Mutational analysis of a minibinder against a DUF4286 family protein

The starting design is an 80-residue minibinder, and its target is a DUF4286 family protein from an unclassified Dysgonomonas.

Target sequence: MFIYNTTFHIDDDILDDGLVFLKKVYIPQALVSGELYEARLSFIHHQHEESGSSFSLQFRTQSVEDLNNWAQTDGFILQQKMVELFGNKMTGFNTLLEEIDFYK

Starting binder sequence: SLLYEKNFSGKFKEGYLQVQLIPPTDNPKMLKIIKELMEDERDRIVASIEDPEDAEKAREVFEKAIEEVQEMIEELEAQQ

Backbone model:
């Protein structure tokens, strides 16, 4: 079992549009194939950031193969839509981590 | 700009980590913020790994990704 997390940074002047895109377009489309499931969108509180807002979008996936298939299909389309709509004002990075028992 | 262009991964004794850059922006200010967020995520993930050898492998994966972002920043700033 894996956690696929994307950390997004969204510029202030497109913040509302970026969040609408994540909630209304990205997440619904990302879930269609079933390769990703259990979406969670979280705000990343960063007291010292001078501009913009950062978010964590997490999904579960069962395998690296499922994620790669998704990334080459729905993920590729969604990334292209994001670039077309927001250009250089919305970007980030992904992590894929195998879920193991961590106790804090 | 391609989603899968840069991937950095490592297999551990108890797990797996991949870090992937979202396709490059031509905005070095955005990339500097992304680099800071990567450093924070590196520290959180590394601190969560109990086995020291696996923790070091996770650190190395992030450091390669962070170095790539730094190189992108330097290239963009050199064009301006």
């Amino acid at each position: 079992m894996f956690i696929y997390n994307t950390t997004f940074h969204i510029d202030d002047d497109i913040l509302d549009d970026g969040l609408v895109f994540l909630k209304k377009v990205y997440i619904p489309q990302a879930l269609v194939s079933g390769e990703l499931y259990e979406a969670r969108l979280s705000f990343i509180h960063h007291q010292h950031e001078e501009s913009g807002s950062s978010f964590s979008l997490q999904f579960r996936t069962q395998s690296v193969e499922d994620l790669n298939n998704w990334a080459q299909t729905d993920g590729f389309i969604l990334q292209q839509k994001m670039v077309e709509l927001f250009g250089n004002k919305m970007t980030g990075f992904n992590t894929l981590l195998e879920e193991i028992d961590f106790y804090k | 700009s391609l989603l899968y262009e840069k991937n950095f991964s490592g297999k551990f004794k108890e797990g797996y980590l991949q870090v992937q850059l979202i396709p490059p922006t031509d905005n070095p200010k955005m990339l500097k913020i992304i680099k800071e967020l990567m450093e924070d995520e590196r520290d959180r993930i590394v601190a969560s790994i109990e086995d020291p050898e696996d923790a070091e492998k996770a650190r190395e994966v992030f450091e390669k990704a962070i170095e790539e972002v730094q190189e992108m920043i330097e290239e963009l700033e050199a064009q301006q």

The binder's second strand pairs with the target's strand from Gly92 to Glu98, using backbone hydrogen bonds from Tyr16, Gln18, Gln20 and Ile22. The following loop rests against target Asn88, and the first helix lies across target Thr7, His9, His46 and Phe93.

All structures and outcomes here are model predictions, untested by experiment. Each design is made from, and compared with, the incumbent, the best design so far. Mutated positions belong to the binder, and the residues they contact belong to the target.

Design 1. Tyr16Arg and Val19Phe alter the pairing strand. Tyr16 packs against Phe2, Val64 and Leu96 and bonds to the Glu98 backbone, while Val19 only grazes the target. The design is inferior by the score. Phe19 reaches Phe93, but Arg16 trades all of the tyrosine's contacts for Ile100, probably leaving a hydrophobic patch uncovered.

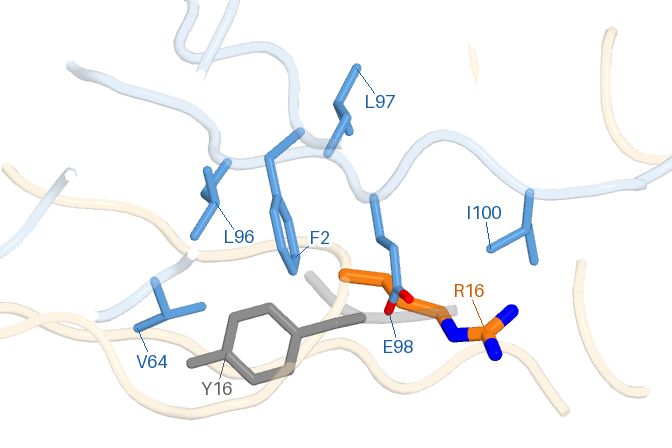
Tyr16Arg near target Phe2, Val64 and Leu96, with the old side chain gray, the new one orange and target residues blue. In every panel, a dashed line is a polar contact in that particular model; only those that persist from model to model count as bonds in the text.

Design 2. Leu3Ile changes a loop residue resting on Gln79, and Glu14Tyr another that brushes Ile100. The pair is predicted to be tolerated, without gain, so the incumbent stays. Both new side chains make only glancing contact, suggesting peripheral positions.

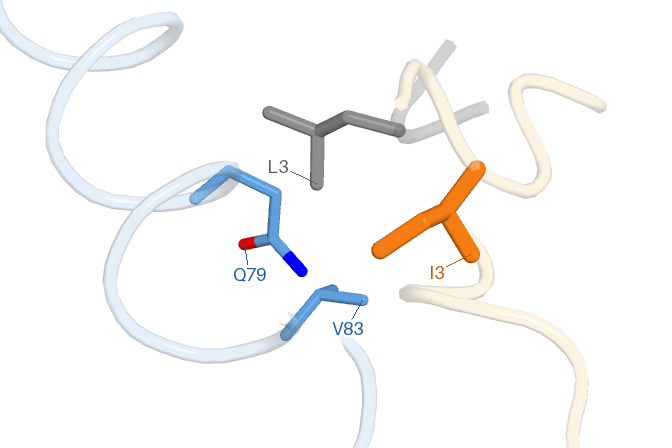
Leu3Ile near target Gln79 and Val83, with the old binder overlaid on the new pose.

Design 3. Ile33Tyr and Leu37Tyr enlarge two first-helix residues, which touch His9 and the Thr7 and Ser54 pair, respectively. The prediction is that they are damaging. Yet Tyr33 adds hydrogen bonds to Ser51, and Tyr37 to His9 and Glu49. Binder Phe62 leaves Thr95, so the rings may displace the helices, but the contacts offer no clear explanation.

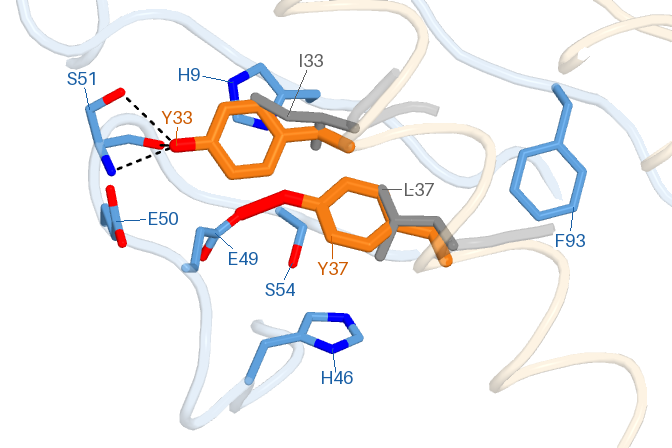
Leu37Tyr and Ile33Tyr among target His9, His46, Glu49 and Ser51.

Design 4. Gln18Met changes a strand residue bonded to Leu96 through its backbone, and Ile33Val trims the side chain against His9. Superior by the score, this becomes the incumbent. Met18 keeps the bond and adds nonpolar packing on Leu96, while Val33 touches His9, His48 and Glu50. Either the extra hydrophobic cover or a closer-fitting helix could be responsible.

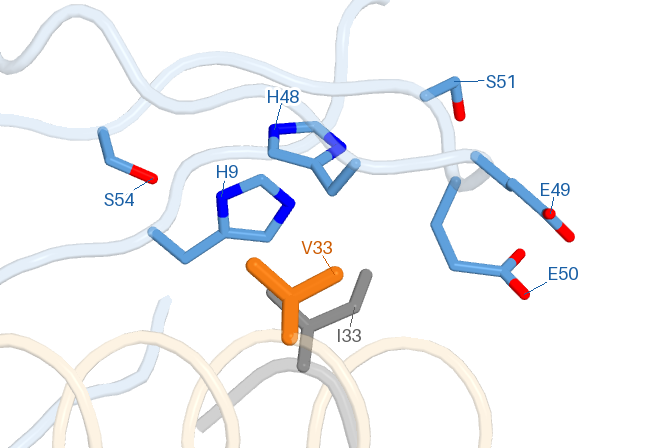
Ile33Val beside target His9, His48 and Glu50.

Design 5. Tyr16Leu removes the ring lying on Phe2 and Leu96. Met30Tyr replaces a helix residue nestled among His9, Lys89, Met90 and Thr91. Together they are predicted to be severely damaging. Leu16 scarcely reaches Leu96 and loses the Glu98 backbone bond, and Tyr30 keeps His9 but turns to Asp11. The loosened strand end is a plausible cause.

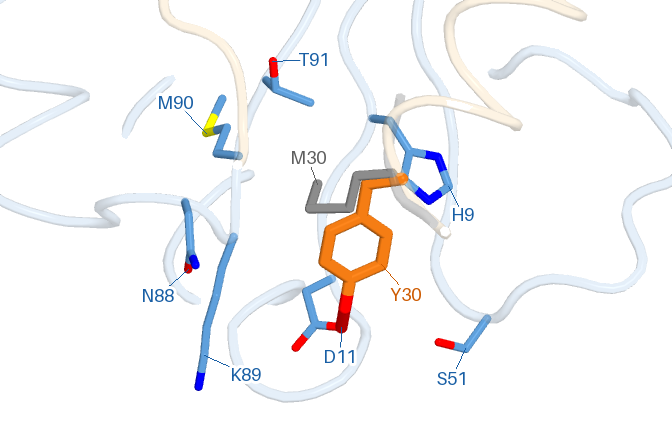
Met30Tyr near target His9, Asp11, Lys89 and Thr91.

Design 6. Pro24Asn changes a loop residue with no persistent contact, and Glu36Ser shortens a helix residue hydrogen-bonded to His46. The combination is predicted to be advantageous, and both mutations are kept. Asn24 packs on Val83 and hydrogen-bonds to Thr91 and the backbones of Gly87 and Met90, whereas Ser36 has no steady partner here. The asparagine likely helps by supplying hydrogen-bond donors that proline lacks.

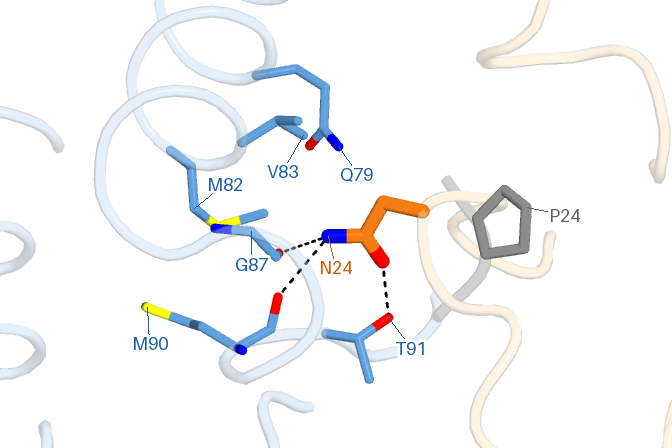
Pro24Asn near target Val83, Gly87, Met90 and Thr91.

Design 7. Met38Ile and Glu41Arg replace two helix residues that both lie against Phe93. By the score, the result is far inferior. The binder adopts a different pose, with Ile38 off the target and Arg41 meeting Gln29 and Val32 and forming a salt bridge with Asp74. Lost packing on Phe93 may destabilize the original placement.

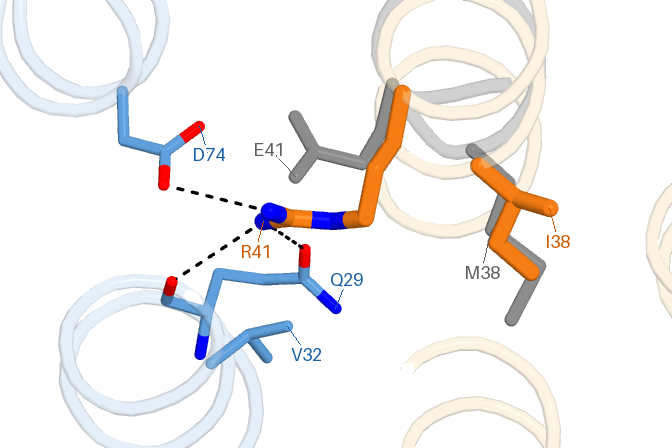
Glu41Arg and Met38Ile with target Gln29, Val32 and Asp74, the old binder overlaid on the new pose.

Design 8. Ile22Thr alters a strand residue packed on Gly92 and Phe93, Asn24Pro restores proline at the loop position bonded to Gly87, Met90 and Thr91, and Met72Ile lies away from the interface. This design is inferior by the score. Thr22 retains strand pairing and bonds to Gln79, but Pro24 forfeits the asparagine's hydrogen bonds, the likeliest cost.

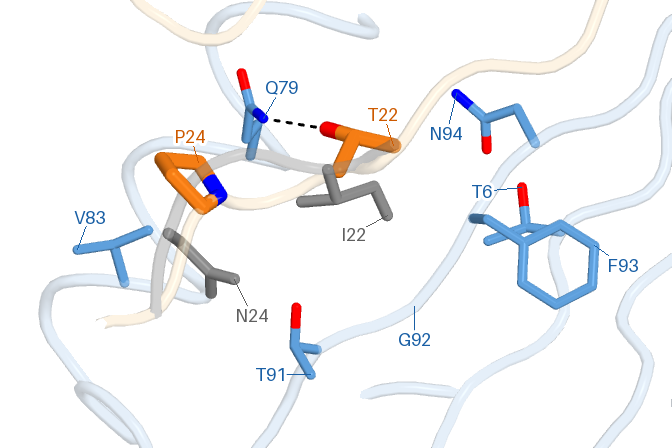
Ile22Thr and Asn24Pro near target Gln79, Thr91 and Gly92.

Design 9. Tyr16Ile replaces the ring on Phe2 and Leu96, and Ser48Trp enlarges a helix residue currently without a stable partner. These mutations are predicted to be damaging. Trp48 finds nothing to hold, and Ile16 moves to Thr95 without the Glu98 backbone bond. Hydrophobicity alone appears insufficient at position 16.

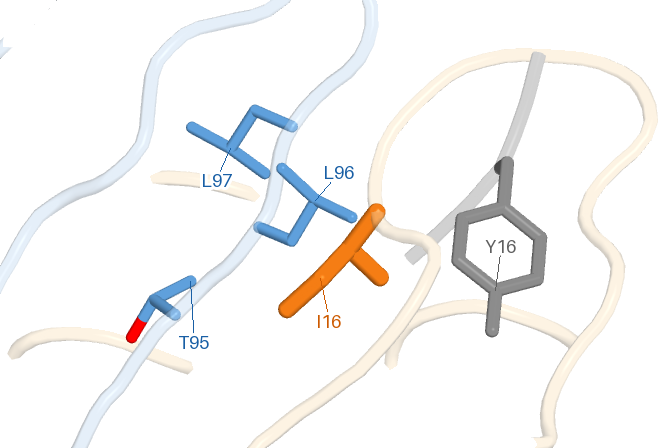
Tyr16Ile near target Thr95, Leu96 and Leu97, with the old binder overlaid on the new pose.

Design 10. Leu17Phe and Ile22Tyr put rings on the strand, where the old residues contact Leu97 and the Gly92 and Phe93 pair, respectively. Ile49Arg changes a loop residue skimming Ile100. The score is essentially level, and the incumbent stands. The pose shifts, with Phe17 still on Leu97 and Tyr22 reaching Tyr26, Gly75, Gln79 and Met82. Binder Tyr16 loses Leu96 and Glu98, so gains at one end of the strand may offset losses at the other.

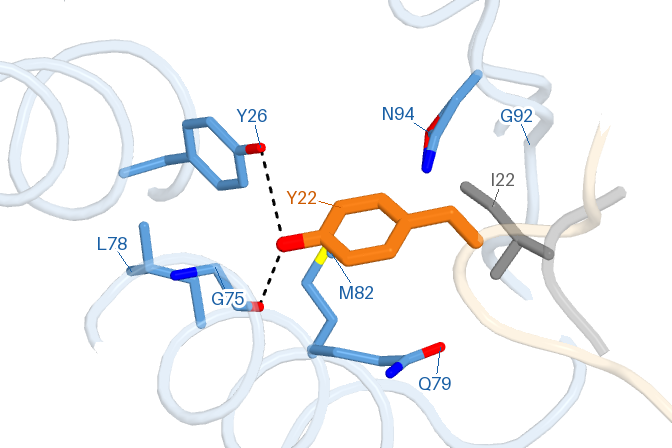
Ile22Tyr among target Tyr26, Gly75, Gln79 and Met82.

Design 11. Tyr16Trp enlarges the ring on Phe2 and Leu96, and Val33Phe the side chain against His9 and Glu50. The predicted effect is strongly damaging. Trp16 preserves the packing and backbone bond, and Phe33 touches His9 and Glu49, so contacts do not account for the drop. Crowding at position 33 would be consistent with design 3.

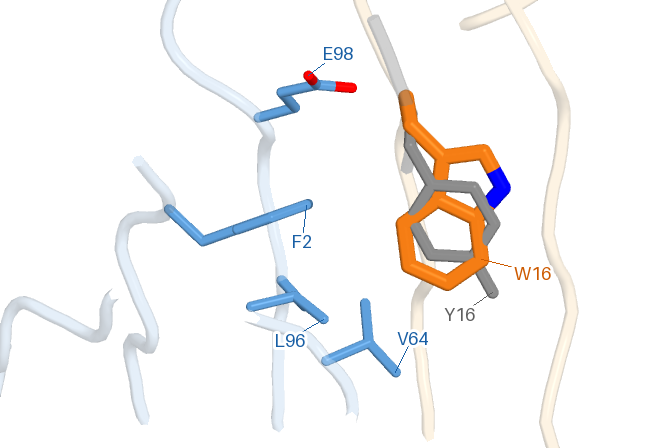
Tyr16Trp against target Phe2, Val64, Leu96 and Glu98.

Design 12. Leu17Phe, at the Leu97 contact, is now paired with Ile22Leu, at the contact with Gly92 and Phe93. The design proves inferior by the score. Leu22 exchanges Phe93 for Phe8, and binder Tyr16 again loses Leu96 and Glu98. Leucine perhaps offers less compensation than tyrosine does in design 10.

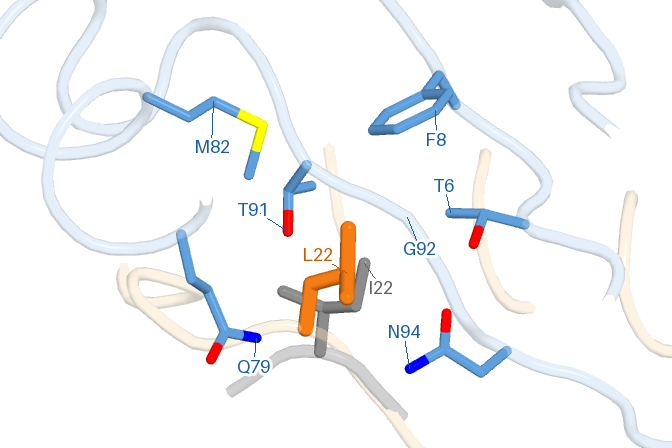
Ile22Leu near target Phe8, Gly92 and Asn94.

Design 13. Ile34Asp changes a helix residue packed on Thr91 and Gly92, and Asp40Tyr one hydrogen-bonded to His46. They are predicted to be highly damaging. Asp34 bonds to Thr91 but loses the packing, while Tyr40 leans on Ile44 and His46 without the hydrogen bond. Burying a carboxylate in place of isoleucine is probably costly, although neither mutation is isolated.

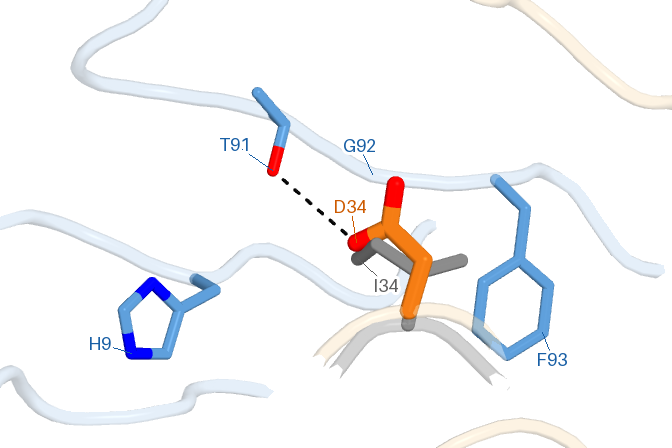
Ile34Asp near target Thr91, Gly92 and Phe93.

Design 14. Glu14Asp and Ile45Thr shrink loop and helix residues that lightly touch Ile100 and Leu97, respectively. Both together are predicted to be tolerated, but are not adopted. Asp14 remains marginal and Thr45 settles on Leu97, small changes that fit positions at the rim.

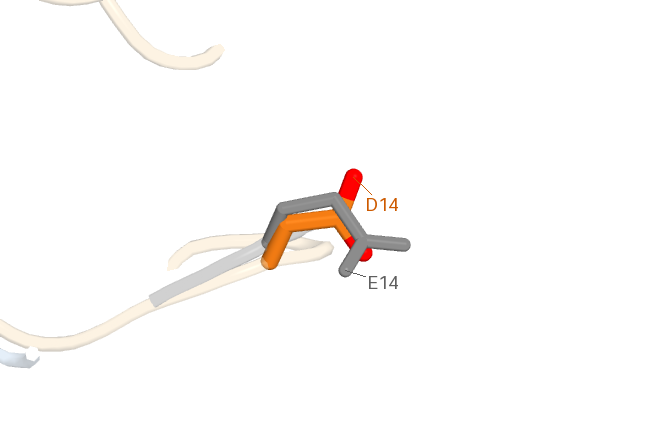
Glu14Asp, with no target residue close enough to be drawn.

Design 15. Pro23Leu and Met72Leu change strand and second-helix residues without steady contacts, and Glu41Lys reverses the charge beside Phe93. This design is superior by the score and takes over as incumbent. Lys41 still packs on Phe93, Leu23 just brushes Thr91 and Gly92, and Leu72 stays clear. Binder Asn24 gains a backbone hydrogen bond to Thr91, so removing the proline may let the strand end fit better. A positive charge could also suit this acidic target.

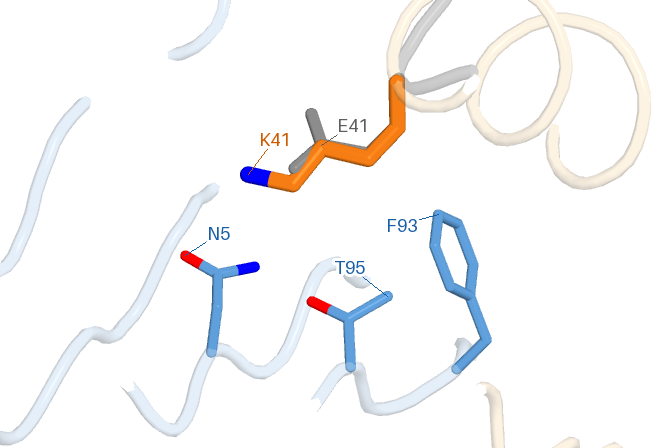
Glu41Lys near target Asn5, Phe93 and Thr95.

Design 16. Met18Trp, Asn24Ile and Ser36Thr alter the contact with Leu96, the loop bonds to Gly87 and Thr91, and a contact with His46 that Ser36 now makes. The outcome is far inferior by the score. No reliable pose emerges, so new contacts cannot be assigned. A bulky indole or the loss of the loop's amide could each contribute.

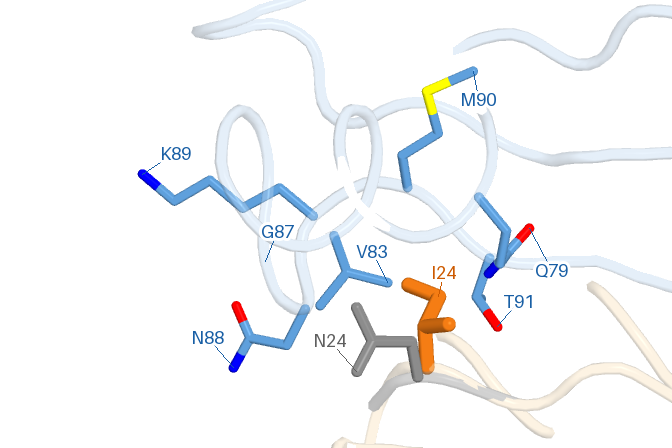
Asn24Ile near target Val83, Gly87 and Thr91, with the variant overlaid on the earlier pose.

Design 17. Ile22Ser and Asn24Gln change residues bonded to Thr91 and, respectively, Gly92 and Gly87. Met30Lys replaces the side chain among His9, Lys89, Met90 and Thr91. The trio is predicted to be tolerated, leaving the incumbent in place. Ser22 makes little contact, but Gln24 keeps the backbone bond to Thr91, and Lys30 forms a salt bridge with Asp11 and bonds to the Asn88 backbone. These polar gains may balance the losses.

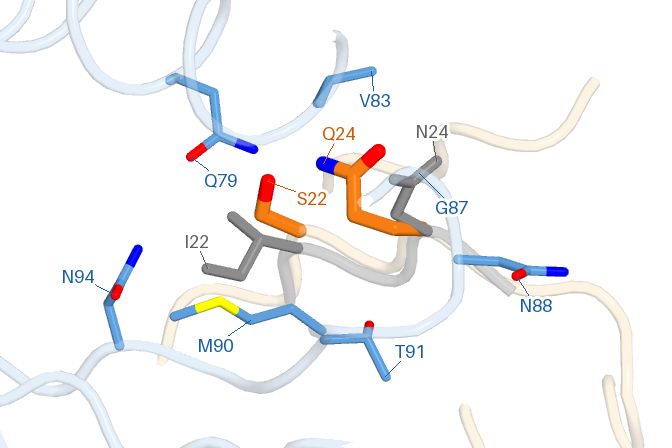
Asn24Gln and Ile22Ser near target Gln79, Gly87 and Thr91.

Design 18. Leu17Ile changes a residue now only skimming Leu96 and Leu97, and Ile22Leu one whose backbone bonds to Thr91 and Gly92. The pair is predicted to be damaging. Ile17 packs on Leu97, but Leu22 loses both bonds. Weaker strand pairing may contribute, though Ser22 loses them too in a design that holds level.

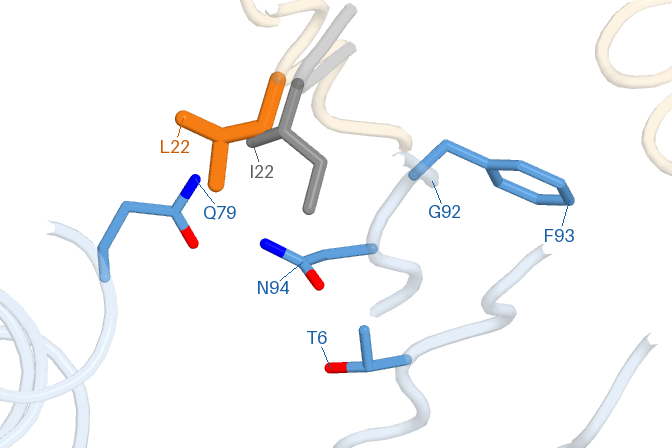
Ile22Leu near target Gln79, Gly92 and Asn94.

Design 15 is the best overall, far superior to the start by the score and with a confidently predicted interface. It carries Gln18Met, Pro23Leu, Pro24Asn, Ile33Val, Glu36Ser, Glu41Lys and Met72Leu.

Final binder sequence: SLLYEKNFSGKFKEGYLMVQLILNTDNPKMLKVIKSLMEDKRDRIVASIEDPEDAEKAREVFEKAIEEVQELIEELEAQQ

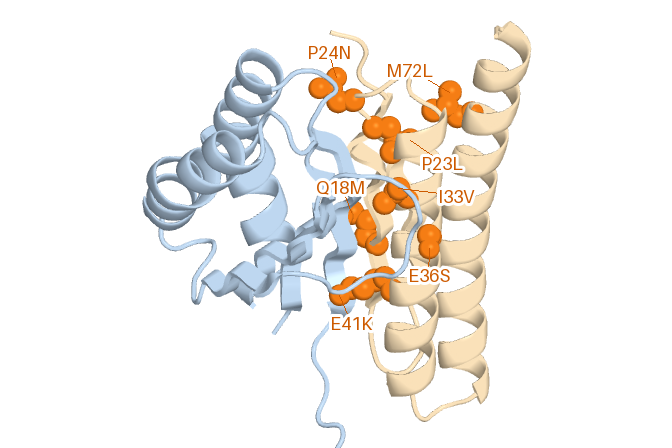
The final complex, with the target pale blue, the binder pale orange and side chains that differ from the start as orange spheres.

Against this target, the predictions favor a strand paired from target Gly92 to Glu98 through binder positions 16, 18, 20 and 22. They favor tyrosine at 16 to cover target Phe2, Val64 and Leu96, methionine at 18 over target Leu96, and a proline-free 23 and 24, with an amide at 24 near target Gly87 and Thr91.

On the binder's first helix, they favor compact aliphatic residues at 33, 34 and 37, Met38 and Lys41 against target Phe93, and small polar residues at 36 and 40 facing target His46. Position 30 accommodates methionine or, alongside other changes, lysine. Designs fare worse with Tyr16 replaced, leucine at 22, rings at 33 or 37, or aspartate at 34, though each of these comes with other mutations. Extra contacts alone do not ensure a better prediction.